Designing an antibody Fv against a META domain-containing protein

The binder covers a mixed surface on a META domain-containing protein from Alphaproteobacteria: a helix with polar and nonpolar side chains, neighboring strands rich in charged residues, and an adjoining loop.

Target sequence: MRPARPAALLALALAACDMAPQTAGPAQPIEAIGDTPWKLASIDGEPVAPVEMVLNISGGFISGTGPCNTINANYVGEVPEFRIETLITTKLSCDRLGLENRVIEALMQADRAEIAGSRLTIRGDASPVLIFDPA

Starting heavy and light chains: VH: DVQLQESGPSLVKPSQTLSLTCSVTGDSISLHSWSWIRKFPGNRLEYMGFVGLFGTTHYNPSLKSRISITRDTSKNQYYLDLNSVTTEDTATYYCANQNRIYWGQGTLVTVSA VL: DIVLTQSPATLSVTPGNSVSLSCRASQSVDDYLHWYQQKSHESPRLLIKYASDLMSGIPSRFSGSGSGTDFTLSINSVETEDFGMYFCQQGYGHILTFGGGTKLEIK

Predicted structure:
């Protein structure tokens, strides 16, 4: 499910306040994204706290932490193709579990992952767009 | 290798609930989203909704809470219930996986008195 | 809802000739536009996703282009197996919608 972009006024203001222009670079292989941990920056244009989720994505594997749980997954595909085939988490509950589950669901619905400039985008039909920055 | 198969009645009376089952082989339904799509006479396709990870559901607003999509991971099946049907719900109903690469054969359901 | 208008409704072509099918969206869908083929008595088959990404196993005579509101599916040198219905579908909005379809038939 993709939220409407009426919050674009706030996101537009945030974009106007973001100082570094995001220049698009060439798309990169999915394996090349394994050179850095990725921290979640936004969900469907809405910024998140920088420490809420950090993922390492390399060699067909994702490992990382969310605000509540550890996350481990296998994926297939070559850029821009991306599909998670298995996913396992610990099952702790904390105040941010709703955010964590929303991100996990978006990852499981995604079929595309791309690096443009320094940002990783993961997305799919009717699913929130996930933007990650290098951690 | 992934196969989806719809099953259920081919005839339903107006005001009743249309109930269909999608049986999935070659993949586990517990990890991804699973959809229902229907094709009306005259070749119009309508996306009805999906059930996803953690049991979340996303429904076409045009179905006005008449729709329910549920799953039973122990049977590797998911289900469509459409309440209060009318003749306008006559269609071929398809189940399909998350990215719509795999579809069932489709099952024609006629709503008639 | 995002409305997708496909044109023409019917396209008659002699095998060996090339055709283009149009899909226009009522608002921008960025590149969240996908194309399906449906032959008689078959389920829809995904041909192209994200406007231009050809699915594995689909012949290279199929291609897609466009972004925003205007999209085109092109078939170079139509073969007899290509006749059938073609649908576009957007995944940008909260709910997926399909175009009304174009019937590709032998001239």
């Amino acid at each position: 499910m993709r939220p409407a972009r009426p919050a674009a006024l706030l996101a537009l203001a945030l974009a106007a306040c973001d100082m570094a222009p995001q220049t698009a670079g060439p798309a990169q292989p999915i394996e090349a994204i394994g050179d850095t941990p990725w921290k979640l920056a936004s969900i469907d244009g809405e910024p998140v706290a920088p420490v809420e989720m950090v993922l390492n994505i390399s060699g067909g594997f994702i490992s990382g932490t969310g605000p509540c749980n550890t996350i481990n997954a296998n994926y297939v595909g070559e850029v821009p193709e991306f599909r998670i085939e298995t996913l396992i988490t610990t099952k702790l509950s904390c105040d941010r579990l709703g955010l964590e589950n929303r991100v996990i669901e978006a990852l499981m619905q995604a079929d595309r992952a791309e690096i443009a400039g320094s940002r990783l985008t993961i997305r799919g039909d009717a699913s929130p767009v996930l933007i990650f920055d290098p951690a | 290798d992934v196969q989806l198969q719809e099953s259920g009645p081919s005839l339903v009376k107006p005001s009743q609930t249309l109930s269909l089952t999608c049986s999935v082989t070659g993949d586990s339904i517990s990890l991804h989203s699973w959809s229902w799509i229907r094709k009306f006479p005259g070749n119009r396709l309508e996306y009805m909704g999906f059930v996803g990870l953690f049991g979340t559901t996303h429904y076409n607003p045009s179905l006005k809470s008449r729709i329910s999509i549920t799953r039973d991971t122990s049977k590797n099946q998911y289900y469509l219930d459409l309440n209060s049907v009318t003749t306008e719900d006559t269609a071929t109903y398809y189940c399909a996986n998350q990215n719509r690469i795999y579809w069932g054969q489709g099952t024609l359901v006629t709503v008639s008195a | 809802d995002i409305v997708l208008t496909q044109s023409p409704a019917t396209l008659s072509v002699t095998p060996g000739n090339s055709v283009s099918l149009s899909c226009r969206a009522s608002q921008s869908v960025d590149d969240y536009l996908h194309w399906y083929q449906q032959k008689s008595h078959e389920s829809p088959r995904l041909l192209i996703k994200y406007a231009s990404d050809l699915m594995s196993g689909i012949p290279s005579r199929f291609s897609g282009s466009g972004s925003g509101t205007d999209f085109t599916l092109s078939i170079n040198s139509v073969e007899t197996e290509d006749f059938g219905m073609y649908f576009c579908q957007q995944g940008y909005g909260h709910i997926l919608t399909f175009g009304g379809g174009t019937k590709l038939e032998i001239k």

Every structure and outcome here comes from computation, not from measurement. Numbering is sequential along each chain rather than by an antibody scheme. Binder residues are marked heavy or light, and unmarked residues are the target's. The starting design is the first running best.

Trial 1. Q: Light D30 grazes R5, and light G91 makes a backbone-to-backbone hydrogen bond with A126. What follows from light D to R at position 30 plus light G to K at position 91? A: The pair is predicted to weaken binding greatly. No reliable pose emerges, so contacts cannot explain the loss.

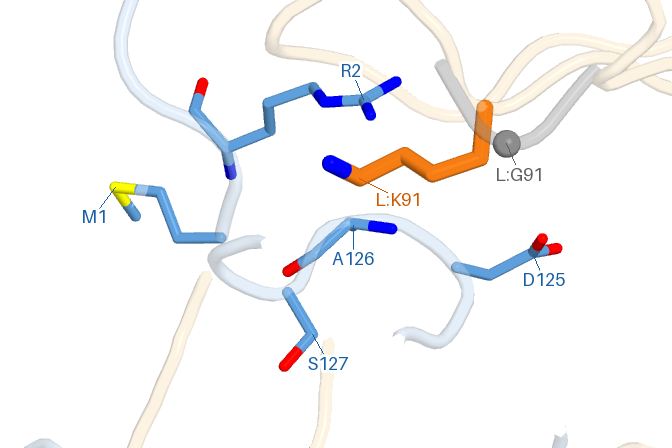
Light G to K at position 91, overlaid on the earlier pose, with the old residue gray, the new one orange, and target R2, D125 and A126 blue. Dashes in these pictures mark polar contacts in a single prediction; the text follows the consensus of the predictions, so the two can differ.

Trial 2. Q: Heavy S33 brushes Q109, while light G91 bonds to the A126 backbone. What about heavy S to F at position 33 with light G to S at position 91? A: Predicted binding weakens sharply. The phenylalanine meets E105 and Q109, and the serine hydrogen-bonds to D125, but the pose shifts and heavy-chain links to R83 and I84 disappear. Added bulk may force the move.

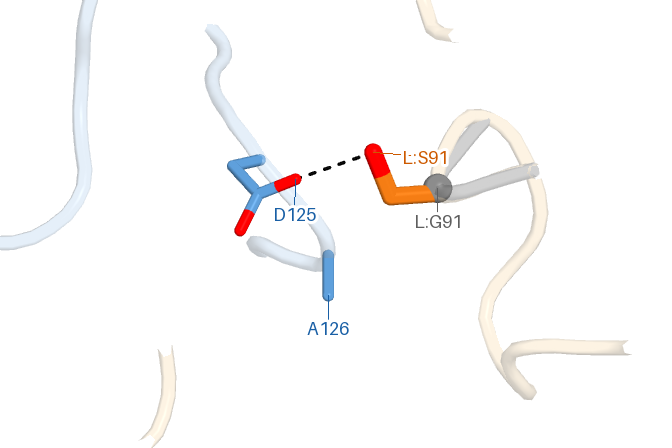
Light G to S at position 91 beside D125 and A126, with the old binder overlaid on the new pose.

Trial 3. Q: Heavy L31 rests against M108, and heavy Q98 hydrogen-bonds to the backbone of M108, Q109 and A110. How do heavy L to Q at position 31 and heavy Q to M at position 98 fare? A: They are predicted to weaken binding severely, leaving no dependable pose. Methionine cannot reproduce glutamine's hydrogen bonds, which may matter, though this trial cannot separate the substitutions.

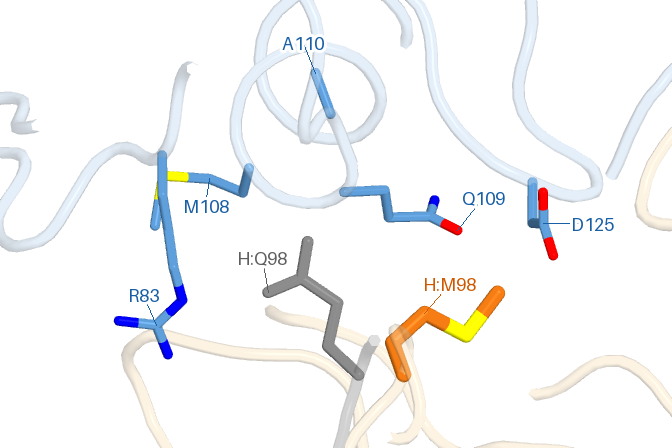
Heavy Q to M at position 98, overlaid on the earlier pose near M108, Q109 and A110.

Trial 4. Q: Heavy G52 has no lasting contact, and heavy N99 just reaches R83 and D111. What follows from heavy G to S at position 52 plus heavy N to R at position 99? A: The pair is predicted to strengthen binding, and both enter the running best. The serine hydrogen-bonds to E105. The arginine bonds to the M108 and A110 backbone and lies against R83 despite their like charges. These bonds along the helix and at its end apparently outweigh lost links from heavy D27 and heavy H32 to the R83 strand.

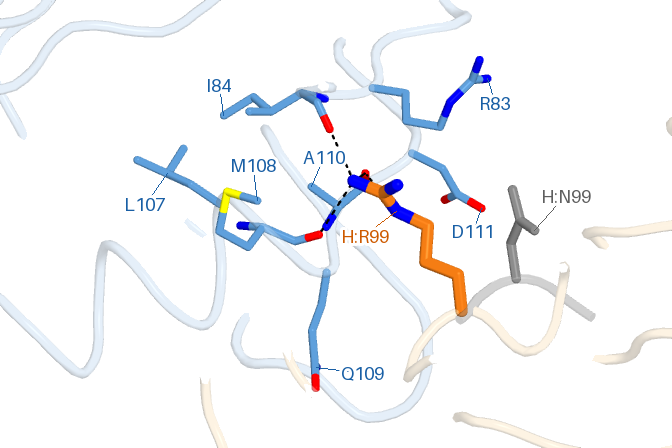
Heavy N to R at position 99 among R83, M108, A110 and D111.

Trial 5. Q: Light Y50 hydrogen-bonds to D111 and lies against D111, R112 and R123. What does light Y to E at position 50 do? A: It is predicted to weaken binding greatly. Glutamate forms a salt bridge with R112 but sits near negative D111, and light K49 and light D53 lose their salt bridges, though others form. This patch of mixed charge probably suits a neutral ring better.

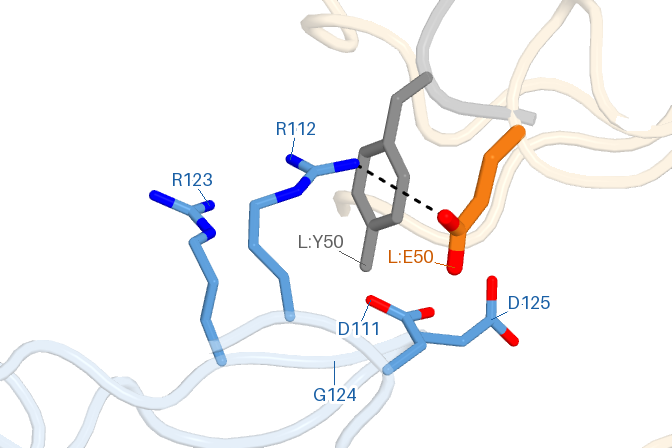
Light Y to E at position 50 beside D111, R112 and R123.

Trial 6. Q: The backbone of light G91 now bonds to both D125 and A126. How does light G to S at position 91 fare alone? A: Binding is predicted to weaken sharply. Serine hydrogen-bonds to D125 and keeps the A126 bond, yet the pose shifts again, breaking salt bridges to R123 and E81. Even a small side chain seems hard to accommodate here.

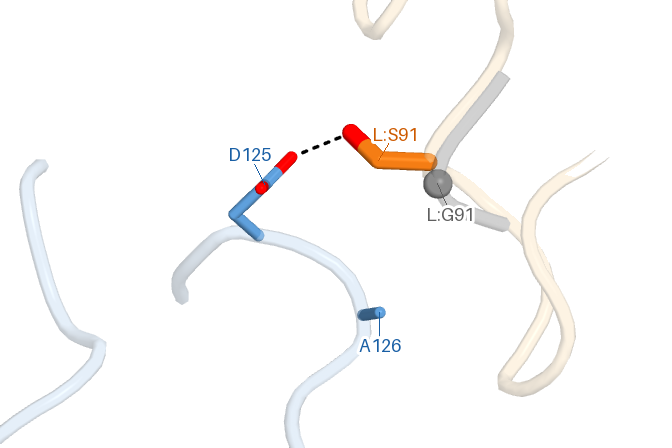
Light G to S at position 91 with D125 and A126.

Trial 7. Q: Light Y32 leans on D125. What comes of light Y to R at position 32? A: The substitution is predicted to weaken binding. Arginine bonds to the G124 backbone but presses against positive R123, and light G91 loses its bond to D125. Repulsion and disturbed neighbors may cost more than the new bond repays.

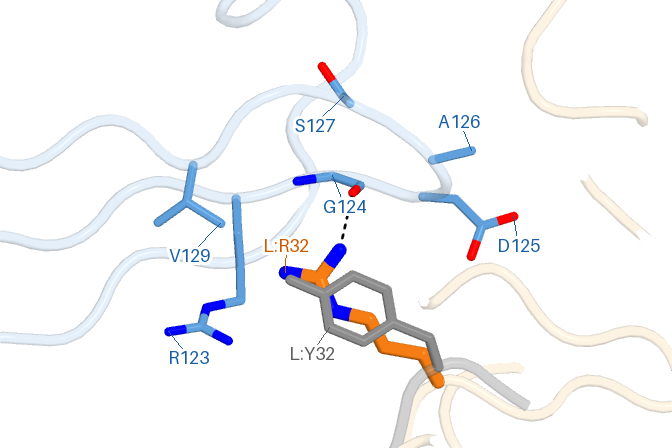
Light Y to R at position 32 near R123, G124 and D125.

Trial 8. Q: Heavy S52 hydrogen-bonds to E105, and heavy R100 forms a salt bridge with D125. What about heavy S to H at position 52 with heavy R to N at position 100? A: Much weaker binding is predicted, and the binder cannot be placed with confidence. Histidine may crowd the helix, and asparagine lacks the charge for a salt bridge. Either could be responsible.

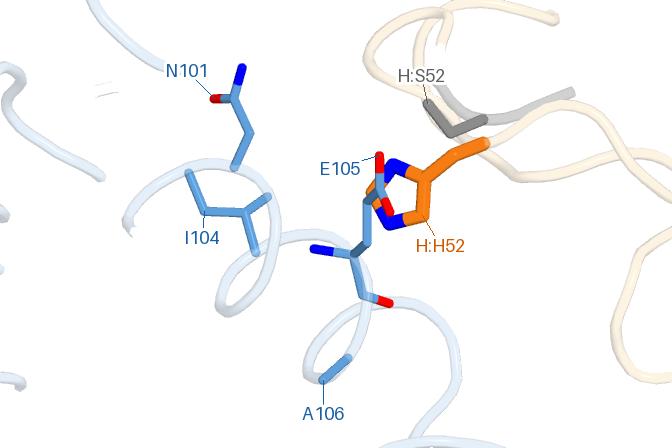
Heavy S to H at position 52, overlaid on the earlier pose near N101, I104 and E105.

Trial 9. Q: Light L96 sits against A126. What does light L to R at position 96 do? A: It is predicted to strengthen binding and joins the running best. Arginine keeps the A126 contact and adds a salt bridge to D125, against which heavy R100 now also packs. Its long side chain likely preserves leucine's packing while delivering a complementary charge.

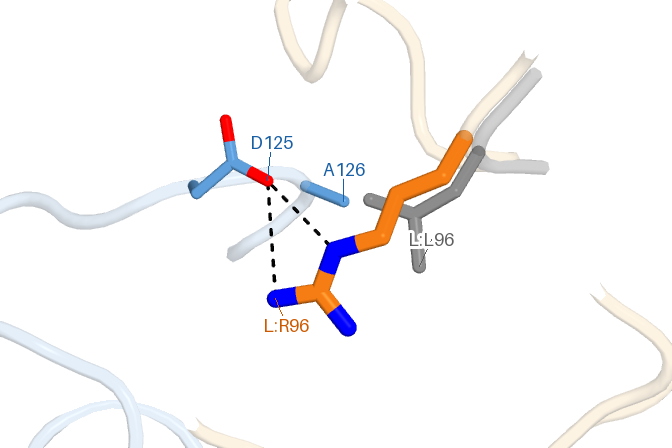
Light L to R at position 96 beside D125 and A126.

Trial 10. Q: Light Y32 now hydrogen-bonds to R123 and touches both R123 and D125. How does light Y to F at position 32 fare? A: Predicted binding is about unchanged, and the running best keeps tyrosine. Phenylalanine loses the hydrogen bond but retains the packing, suggesting that the hydroxyl contributes little.

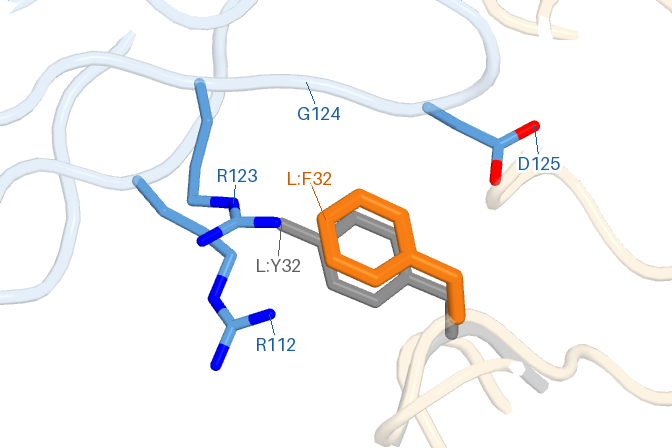
Light Y to F at position 32 near R112, R123 and D125.

Trial 11. Q: Heavy L31 now only skims L87 and M108. What follows from heavy L to Q at position 31 alone? A: Binding is predicted to stay much the same, and the substitution is not kept. Glutamine makes the same faint contacts. This tolerance points toward heavy position 98 as the trouble in trial 3, although the surrounding design differs.

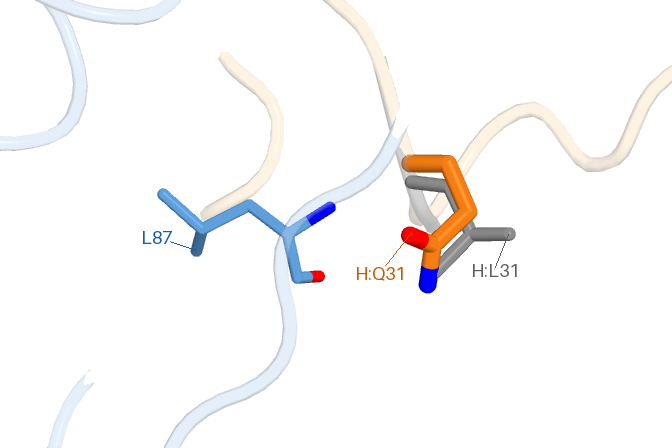
Heavy L to Q at position 31 beside L87.

Trial 12. Q: Heavy R99 touches R83 and bonds to the M108 and A110 backbone, while light G91 bonds to D125 and A126. What about heavy R to H at position 99 with light G to N at position 91? A: Together they are predicted to weaken binding greatly, and no trustworthy pose results. Replacing the glycine could suffice, given trial 6, but histidine may also lack arginine's reach.

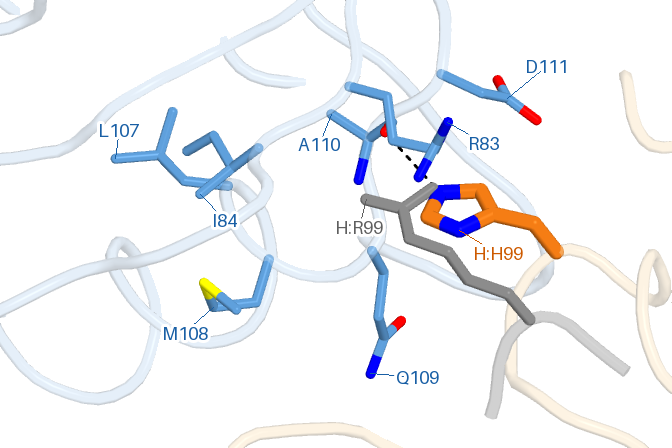
Heavy R to H at position 99 among R83, M108 and A110.

Trial 13. Q: Heavy H32 grazes E85 and M108, and heavy S33 has no persistent contact. What comes of heavy H to G at position 32 plus heavy S to F at position 33? A: Predicted binding weakens. The new ring lies across E105, M108 and Q109, but the glycine makes no steady contact and heavy L53 loses M108. The ring may displace existing packing, or glycine may loosen the loop.

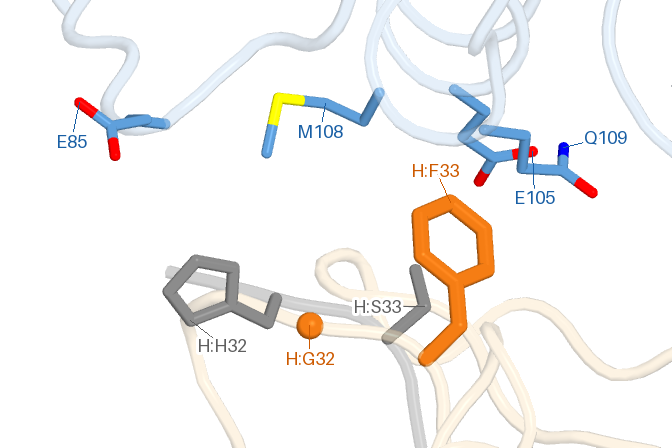
Heavy H to G at position 32 and S to F at position 33, with E85, E105, M108 and Q109.

Trial 14. Q: Heavy F54 covers N101, I104 and E105 on the helix. What does heavy F to V at position 54 do? A: It is predicted to weaken binding severely. Valine still touches N101 and E105 but misses I104. Although heavy L53 picks up that contact, it apparently cannot replace a broad aromatic ring.

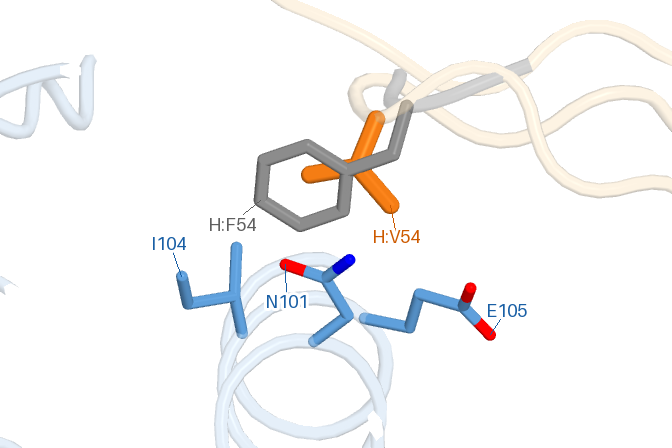
Heavy F to V at position 54 beside N101, I104 and E105.

Trial 15. Q: Light H34 touches and hydrogen-bonds to D125. How does light H to Y at position 34 fare? A: The prediction is far weaker binding. Tyrosine touches D125 without the hydrogen bond, and heavy R100, light Y32 and light Y50 each lose an interaction with that aspartate. The larger ring probably disrupts a closely fitted pocket.

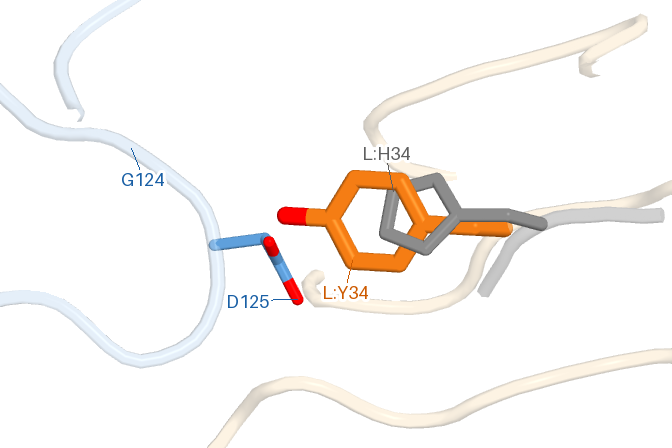
Light H to Y at position 34 near G124 and D125.

Trial 16. Q: Heavy F50 brushes Q109, while light R96 pairs with D125 and touches A126. What follows from heavy F to L at position 50 plus light R to K at position 96? A: The pair is predicted to weaken binding. Leucine has no stable contact, and lysine keeps A126 but loses the salt bridge. Arginine's reach and shape may matter beyond its charge, though the heavy substitution could contribute.

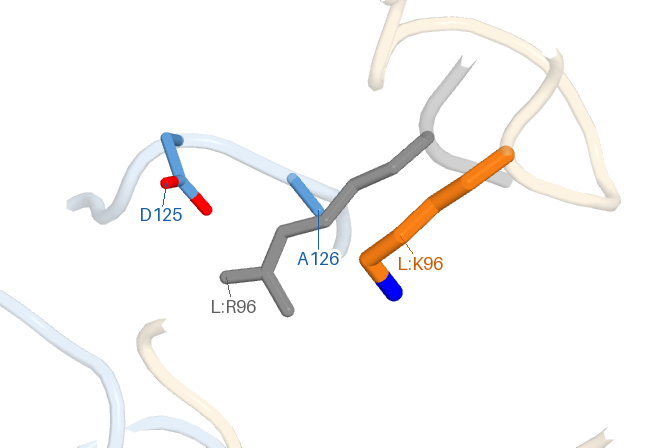
Light R to K at position 96 beside D125 and A126.

Trial 17. Q: Light G91 holds D125 and A126 through its backbone. What does light G to I at position 91 do? A: Binding is predicted to weaken greatly, with no credible pose to inspect. A branched side chain likely prevents the close backbone approach that glycine allows.

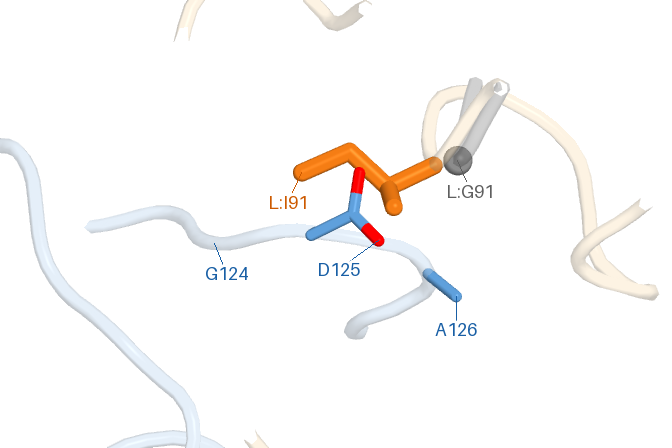
Light G to I at position 91, overlaid on the earlier pose near G124, D125 and A126.

The overall best is the design from trial 9, carrying heavy G to S at position 52, heavy N to R at position 99 and light L to R at position 96. It is predicted to bind far more strongly than the starting design, with a confidently modelled interface.

Final sequences: VH: DVQLQESGPSLVKPSQTLSLTCSVTGDSISLHSWSWIRKFPGNRLEYMGFVSLFGTTHYNPSLKSRISITRDTSKNQYYLDLNSVTTEDTATYYCANQRRIYWGQGTLVTVSA VL: DIVLTQSPATLSVTPGNSVSLSCRASQSVDDYLHWYQQKSHESPRLLIKYASDLMSGIPSRFSGSGSGTDFTLSINSVETEDFGMYFCQQGYGHIRTFGGGTKLEIK

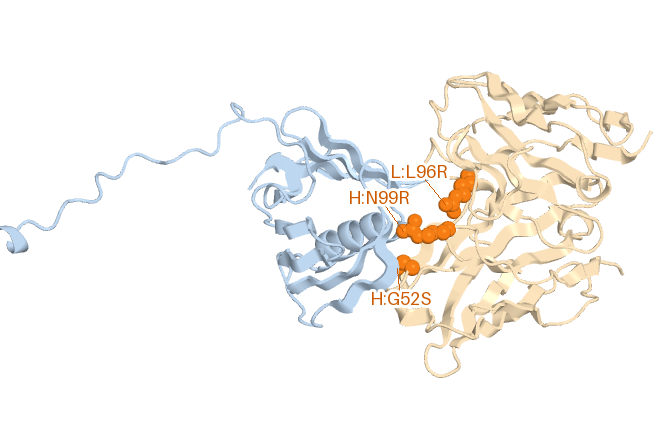
The whole final complex, with the target pale blue, the binder pale orange and the substituted side chains as orange spheres.

The predictions favor a binder that surrounds D125 with positive charge and hydrogen bonds: arginines at light 96 and heavy 100, histidine at light 34 and glutamine at light 89, with glycine at light 91 bonding to the target loop through its backbone. Along the helix they favor a broad aromatic ring at heavy 54, probably glutamine at heavy 98, and a small hydroxyl at heavy 52 with arginine at heavy 99, whose benefit is seen only as a pair. Over the charged strands they favor tyrosine at light 50 and either tyrosine or phenylalanine at light 32. Heavy 31 accepts leucine or glutamine.

The predictions argue against a side chain at light 91, a larger ring at light 34, a smaller residue at heavy 54, a negative charge at light 50 and a positive one at light 32. They also suggest that a new contact is worth little if making it unsettles the network around D125.